A phenylalanine on a β-strand of 8-oxo-dGTPase offers a binder both an aromatic ring to lean on and a backbone to hydrogen-bond with. The design here, a 69-residue helical minibinder, lays its fourth helix against that residue and its third along the target's N-terminal strand.

Target sequence: MKSFFDLRGQLVRLAFGENPFPQEPKHVFVLCRYRDRWLLTDHKKRGWEFPGGKIEAGEDAKDAAVREVYEETGGVVDRLVPIGQYQVFDEREAFVKKIFFATIREIRQRPHYHETNGPLLVDEETLAKPLNDRFSFLMRDSVVAESIRYLKENRLPDILSPEGSENGKG

Starting binder: SRLYRQFRRELGSGLTRRAIERSIRRAQRQGYTPAQIRAALNELVEQIGDQFSDDELFELSRVVHRLLS

The predicted pose of the binder on its target:
Amino acid sequence: MKSFFDLRGQLVRLAFGENPFPQEPKHVFVLCRYRDRWLLTDHKKRGWEFPGGKIEAGEDAKDAAVREVYEETGGVVDRLVPIGQYQVFDEREAFVKKIFFATIREIRQRPHYHETNGPLLVDEETLAKPLNDRFSFLMRDSVVAESIRYLKENRLPDILSPEGSENGKG
Amino acid sequence: SRLYRQFRRELGSGLTRRAIERSIRRAQRQGYTPAQIRAALNELVEQIGDQFSDDELFELSRVVHRLLS
Repeated sequence: MKSFFDLRGQLVRLAFGENPFPQEPKHVFVLCRYRDRWLLTDHKKRGWEFPGGKIEAGEDAKDAAVREVYEETGGVVDRLVPIGQYQVFDEREAFVKKIFFATIREIRQRPHYHETNGPLLVDEETLAKPLNDRFSFLMRDSVVAESIRYLKENRLPDILSPEGSENGKG
Repeated sequence: SRLYRQFRRELGSGLTRRAIERSIRRAQRQGYTPAQIRAALNELVEQIGDQFSDDELFELSRVVHRLLS
């Protein structure tokens, strides 16, 4: 469990594992991997960020994650794993965002990307450094850095990679 | 930091609206900037934030937003 302030001055509690908080998640946040790079979207107002958004009526969190990735990047999810949650303390209540790791099979071009300008690929090294203000404030607190640390400590990018599942034959 | 140690002493046993306000205002009178105060409170939360209840964290969030935004 880690606690910190985000860039908007809101308190955040971050925990990994399955359903660490009792509240139902209202949002998804999806760390997307395409080959050896990170897949982000260029949000028109917020800047560069991992895909995510609100869970819609009649939709579970996994469906929301797949939908948001496709809508905002054209990314077709191959594997999807929940890795944790973070709780944001608004002035009146806390709400929960569910964190997923996704591997992407392909990136399809779409006629429009709604609130974003579509996909961009970012090298591993870029997210290992302090991020500038071209990146959304959602990327510039401890959530992303701690999530990437968790992924690497558990070897999830390697285990879930299409190359990893195929390399055993070759 | 010196301000972190001051806040830990003043707030480490509990976060109430009155205690948080008093601690922030004392730091302001001592000449700390809003950025310095936010950094020390962030250090407090990072070091011992798991010891506070949700209600305490709500109070901290509300007071910080009101006095330091």

Every structure and outcome below comes from computational prediction, and none has been confirmed by experiment. Each trial makes one or more swaps in the incumbent, the best binder so far.

## Trial 1: D54L/S61R

On helix 4, binder D54 forms a salt bridge with target R13 and touches F89, that phenylalanine, while binder S61 hydrogen-bonds to the F89 backbone. Swapping both leaves the ranking about the same. The binder shifts, with L54 against target R13 and R61 reaching target F5 and the G9 backbone, so new contacts may offset lost ones. The start remains the incumbent.

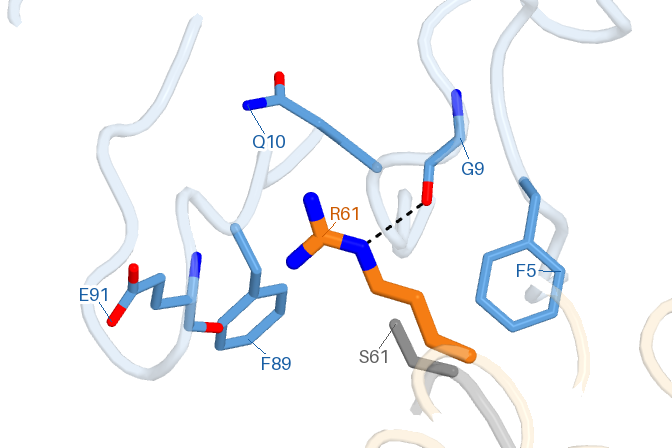
S61R near target F5, G9 and F89, with the old binder laid onto the new pose; the old side chain is gray, the new one orange and target residues blue. These views use one predicted model apiece and draw its polar contacts as dashes; a bond that most other predictions lack is treated as absent in the text.

## Trial 2: D50I/D54E

Binder D50, on helix 3, only grazes target S3, while D54 pairs with target R13. Predicted affinity hardly moves. I50 finds no lasting partner, and the longer E54 exchanges the salt bridge for hydrogen bonds to target Q23 and Q87, apparently an even trade overall.

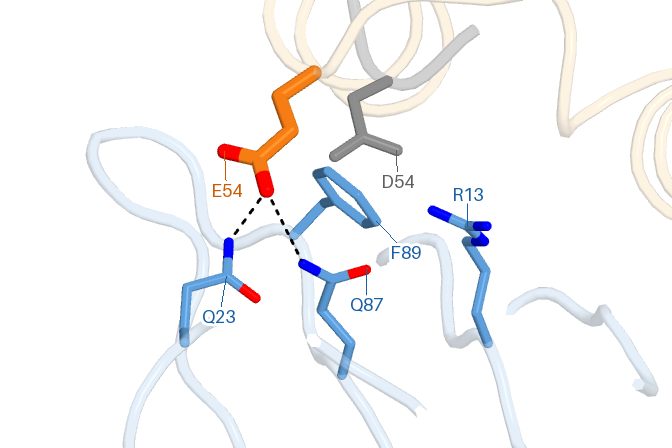
D54E among target R13, Q23, Q87 and F89.

## Trial 3: E46N/S61M

Binder E46 rests on target F4, and S61 bonds to the target backbone. This pair is expected to hurt. No reliable pose emerges, so losing serine's small hydroxyl side chain is only one possible cause.

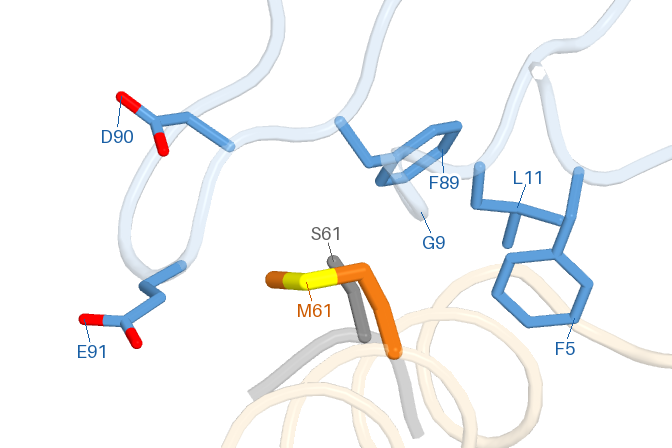
S61M with target F5, L11 and F89.

## Trial 4: V64A

Binder V64, on helix 4, sits against target F5. Trimming it to alanine ranks worse. Reduced hydrophobic packing could be responsible in this background, but the modelled complex is too uncertain to tell.

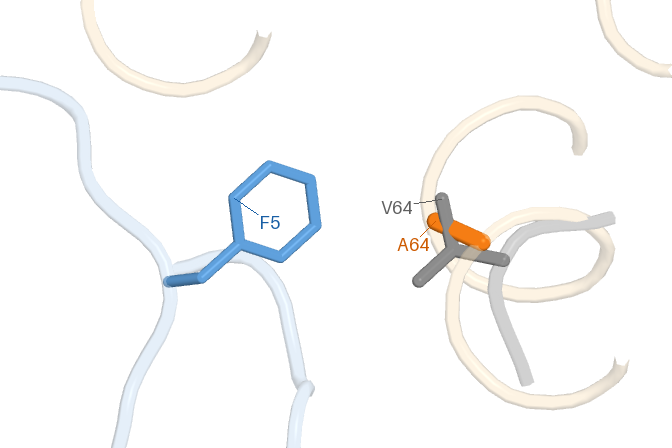
V64A beside target F5.

## Trial 5: F58L

The ring of binder F58 lies against target F89, E93 and A94. Leucine performs about equally in silico and is not kept. It still reaches F89 and E93, which suggests that this position does not need an aromatic ring.

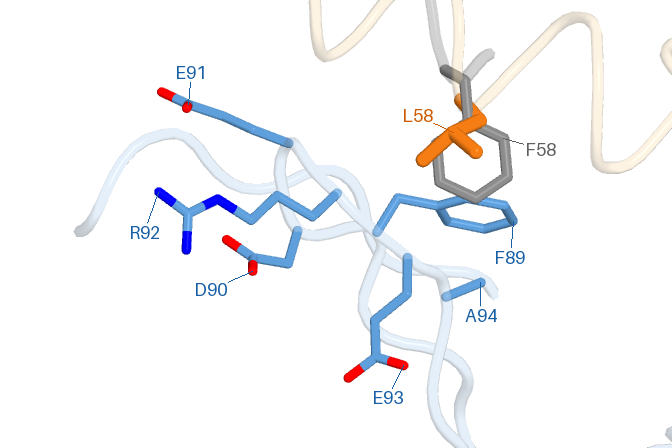
F58L along the target stretch from F89 to A94.

## Trial 6: D54K/L60Y

These swaps reverse the charge of binder D54, the partner of target R13, and enlarge L60, which touches target F5. Predicted affinity is lower. Lysine might repel R13 or tyrosine might crowd F5, but there is no trustworthy pose to decide between them.

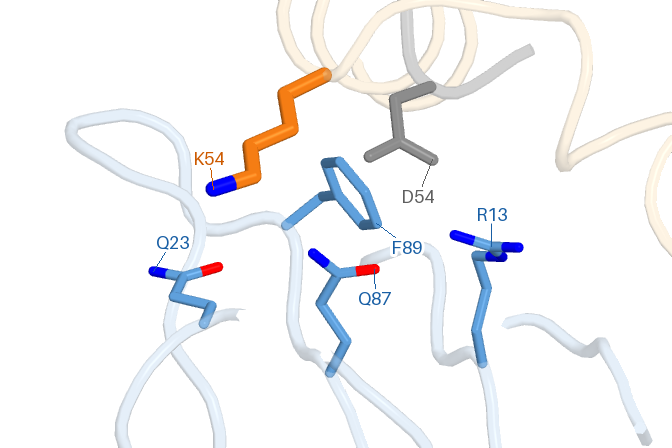
D54K near target R13, Q23, Q87 and F89.

## Trial 7: V45R/E46S

On helix 3, binder V45 nestles among target S3, F4, F5 and L11, and its neighbour E46 touches F4. The variant underperforms in silico. Its placement is uncertain, though a long, charged arginine seems a poor match for that largely nonpolar patch.

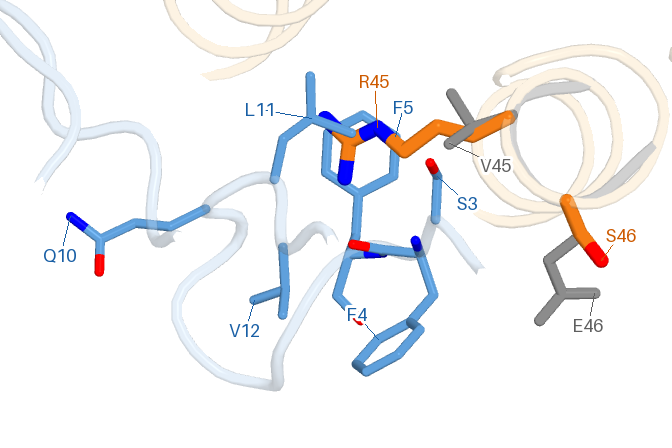
V45R/E46S laid onto the earlier pose, with target S3, F4, F5 and L11.

## Trial 8: D54N/F58L

Binder D54 pairs with target R13, and F58 covers target F89, E93 and A94. With both swapped, the design ranks far better and becomes the incumbent.

N54 hydrogen-bonds to target Q23 and Q87 and lies against F89 and A94, while L58 keeps target F89 and E93. Since F58L alone changes little, the gain probably comes from asparagine or from the combination. Glutamate reaches the same glutamines in trial 2 without a gain, so a shorter, neutral amide that also packs closely may be what suits this spot.

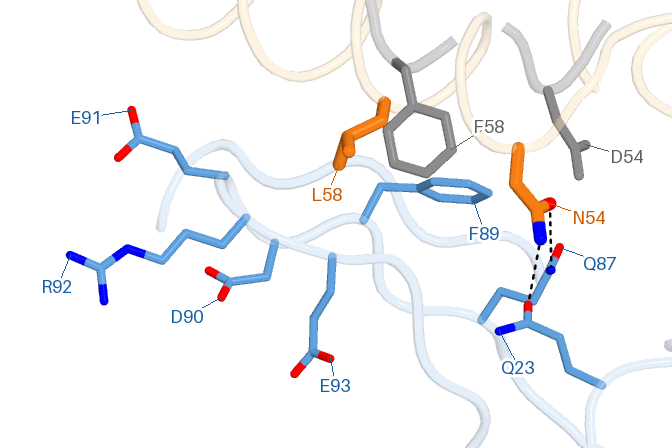
D54N/F58L with target Q23, Q87, F89 and E93.

## Trial 9: D50G/N54L

In the new incumbent, binder D50 holds a salt bridge with target R13, and N54 bonds to target Q23 and Q87. Replacing both is expected to hurt badly. The pose moves, G50 has no stable contact, and L54 leans on target R13 and F89. Lost polar bonds are a likely cost, and glycine may also loosen the helix.

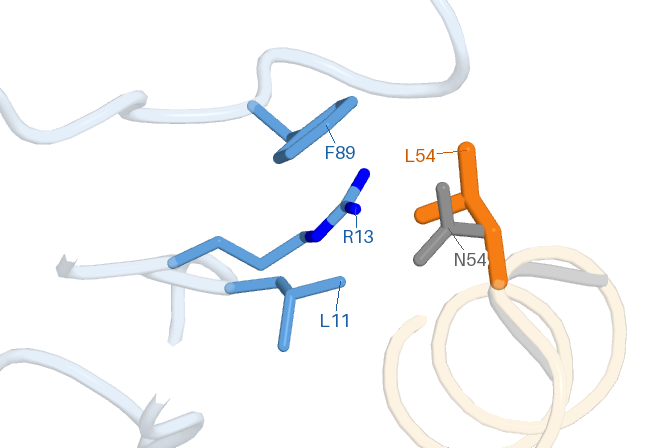
N54L near target L11, R13 and F89, with the old binder laid onto the new pose.

## Trial 10: R38K

Binder R38, on helix 3, lies against target F5. With lysine, predicted affinity is higher, and the swap carries forward. K38 touches the same ring, and binder S61 now meets target L11. The slimmer side chain may settle more easily, but the contacts offer little explanation.

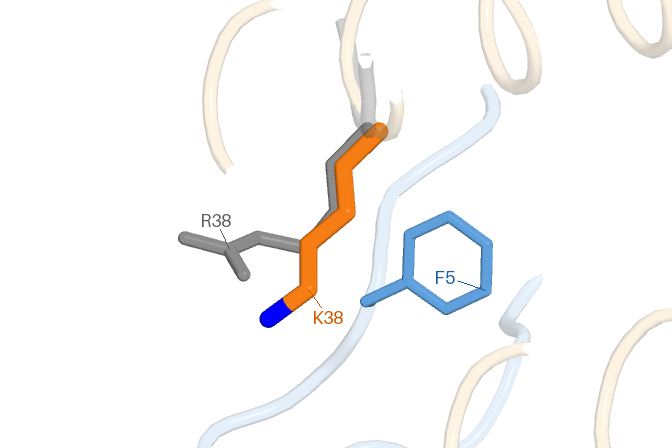
R38K beside target F5.

## Trial 11: N42G/S61T

Binder N42 lies along target S3, F4 and F5, hydrogen-bonding to S3 and the F4 backbone. Binder S61 bonds to the backbone of target L11 and F89. The swaps leave the ranking essentially level, and the incumbent stays. G42 nearly loses touch with the strand, but T61 keeps its backbone bonds and adds packing against target F89, D90 and E91, perhaps compensating.

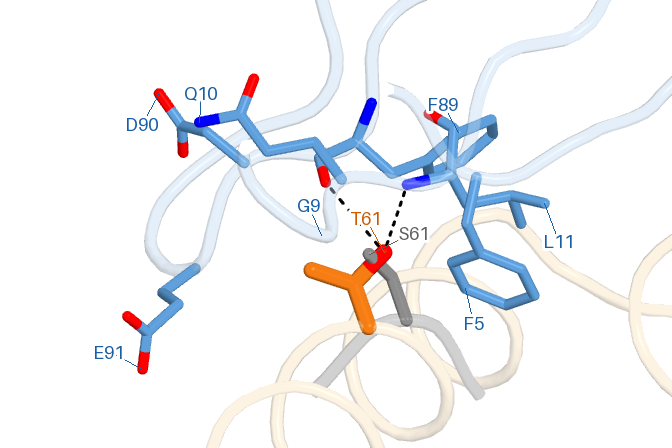
S61T with target L11, F89, D90 and E91.

## Trial 12: N42Y

Here binder N42, with its hydrogen bonds to target S3 and F4, becomes tyrosine. The result ranks far worse. Y42 covers the same residues without those bonds. Glycine also gives them up in trial 11, so the ring's bulk is the likelier problem.

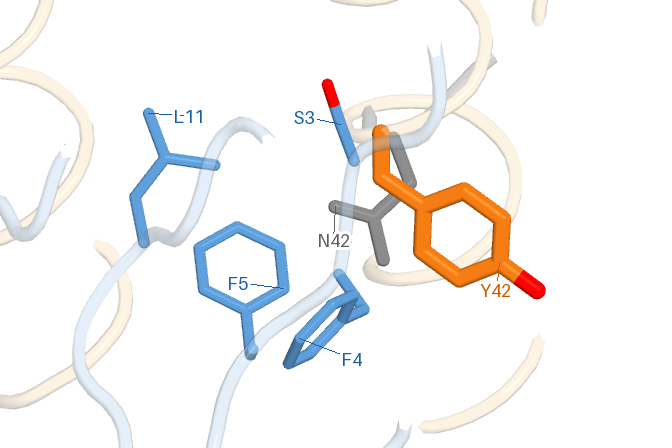
N42Y with target S3, F4, F5 and L11.

## Trial 13: N42S/L58Q

Binder N42 bonds to the target's N-terminal strand, and L58 touches target F89 and E93. Predicted affinity is about unchanged, so neither swap is kept. S42 merely brushes the strand, while Q58 retains leucine's contacts and adds backbone hydrogen bonds to target D90 and E91. A loss and a gain may be cancelling.

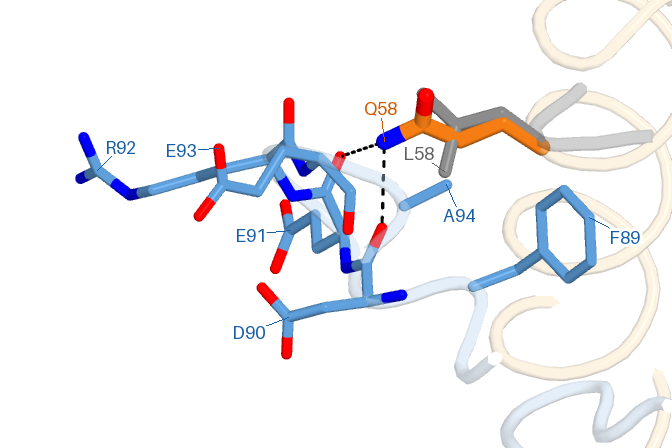
L58Q along target F89 to A94.

## Trial 14: E46V

Binder E46 now rests against target K2 and S3 and hydrogen-bonds to the S3 backbone. Valine underperforms by a wide margin in silico and yields no dependable pose. A short, nonpolar side chain plausibly lacks the reach and polarity that suit the target's N-terminus.

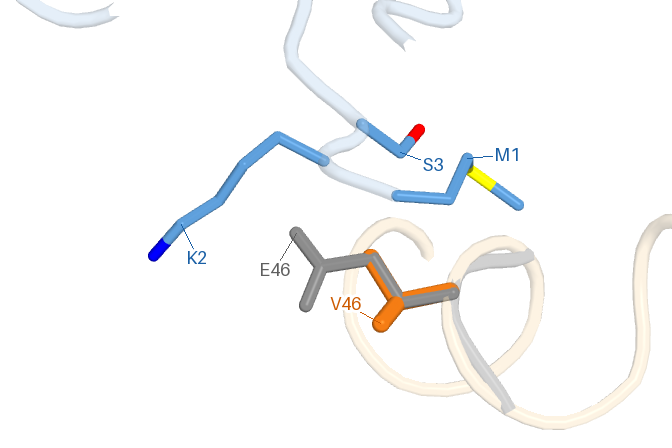
E46V laid onto the earlier pose, with target M1, K2 and S3.

## Trial 15: R62Y

From helix 4, binder R62 hydrogen-bonds to the backbone of E91 in a target loop. Tyrosine is expected to hurt. It makes no persistent contact, suggesting that arginine's long, flexible donor is better at reaching this loop.

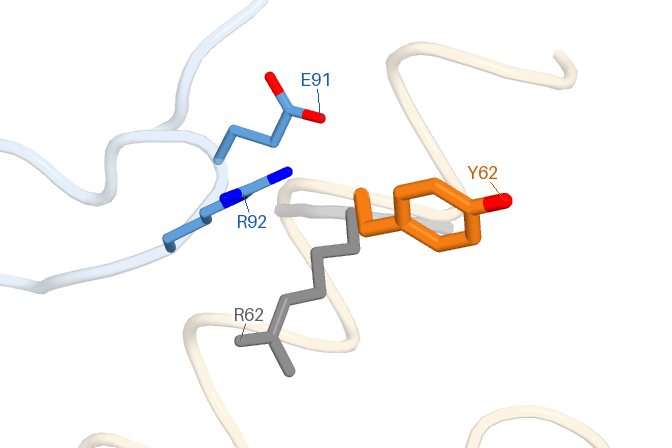
R62Y near target E91 and R92.

## Trial 16: V45M/S61T

Binder V45 fits among target S3, L11 and R13, while S61 bonds to the backbone of target L11 and F89. Predicted affinity is much lower. M45 no longer touches R13, T61 loses the backbone bonds, and binder N42 and N54 lose hydrogen bonds too. Threonine is tolerated in trial 11, so suspicion falls on the longer methionine, which may push the surfaces apart.

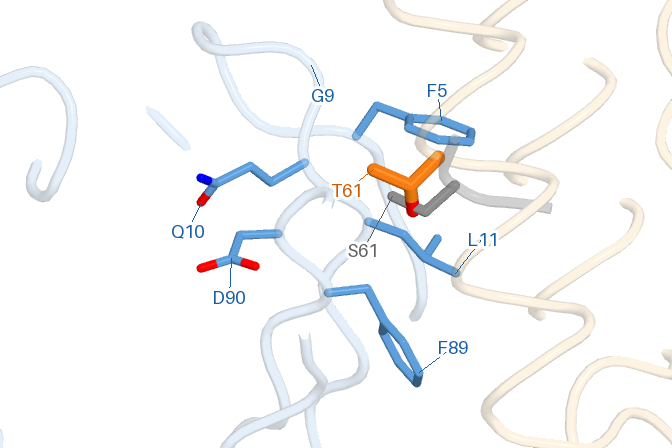
S61T with target F5, L11, F89 and D90.

## Trial 17: R8Y/V64A

Binder R8, on helix 1, has no regular contact with the target, and V64 touches target F5. The pair outperforms the incumbent in silico and replaces it. Y8 stays off the interface, A64 still meets F5, and binder L41 and H65 gain contacts with target F5 and G9, respectively.

V64A alone ranks worse in trial 4, so context seems to matter. Alanine may allow a closer fit after the intervening swaps, or tyrosine may act through the binder's fold; this trial cannot separate the two.

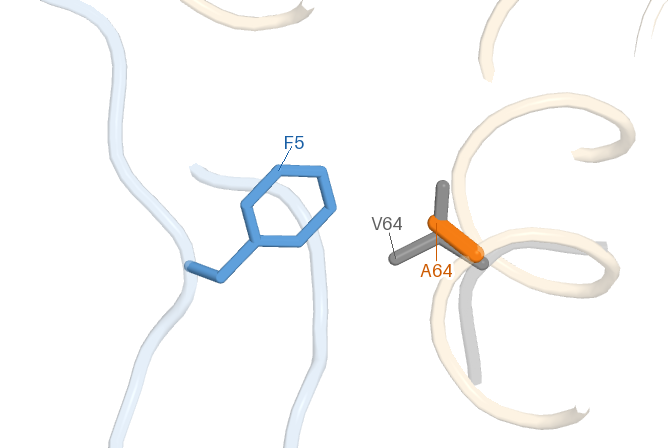
V64A next to target F5.

## Trial 18: E46M/N54S

Binder E46 contacts target M1, K2 and S3, and N54 bonds to target Q23 and Q87. The variant ranks far worse and cannot be placed with confidence. Methionine lacks the carboxylate and serine the amide's reach, so either could be to blame.

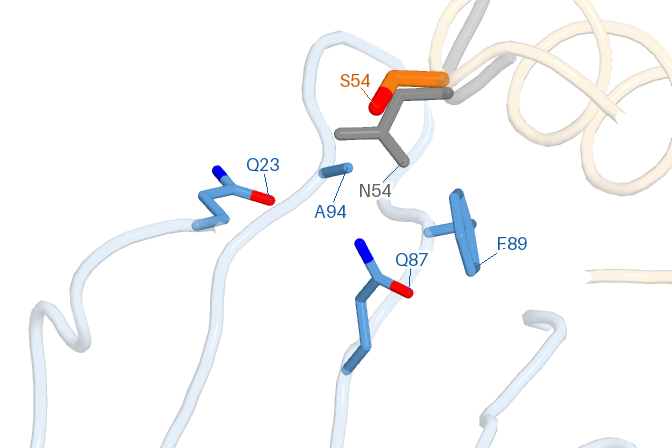
N54S laid onto the earlier pose, with target Q23, Q87, F89 and A94.

## What this target wants

The best design is the one from trial 17. It carries R8Y/R38K/D54N/F58L/V64A, ranks far better than the start and has a confidently predicted interface.

Final binder: SRLYRQFYRELGSGLTRRAIERSIRRAQRQGYTPAQIKAALNELVEQIGDQFSNDELLELSRVAHRLLS

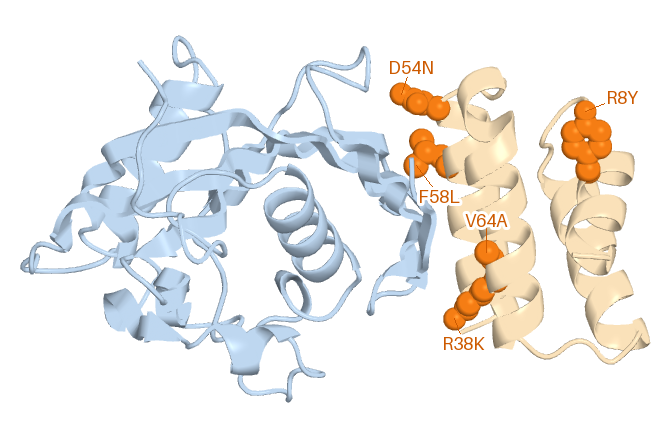
The final complex, with the target pale blue, the binder pale orange and side chains that differ from the start as orange spheres.

The predictions favor compact hydrophobic packing edged with hydrogen bonds. On binder helix 4, they prefer asparagine at 54, facing target Q23 and Q87, together with leucines at 57 and 58 against target F89. A small hydroxyl side chain at 61 and arginine at 62 reach the target backbone.

On helix 3, they favor valine at 45 against target L11 and glutamate at 46 beside the target's N-terminus, with D50 pairing with target R13. Lysine is preferred to arginine at 38, where it joins binder L41, N42 and A64 around target F5, although alanine at 64 appears to depend on its background.

They argue against a bulky ring at 42, tyrosine at 62 and a nonpolar residue at 46. Longer side chains at 45, and leucine, lysine or serine at 54, also look best avoided, though that evidence comes only from paired swaps.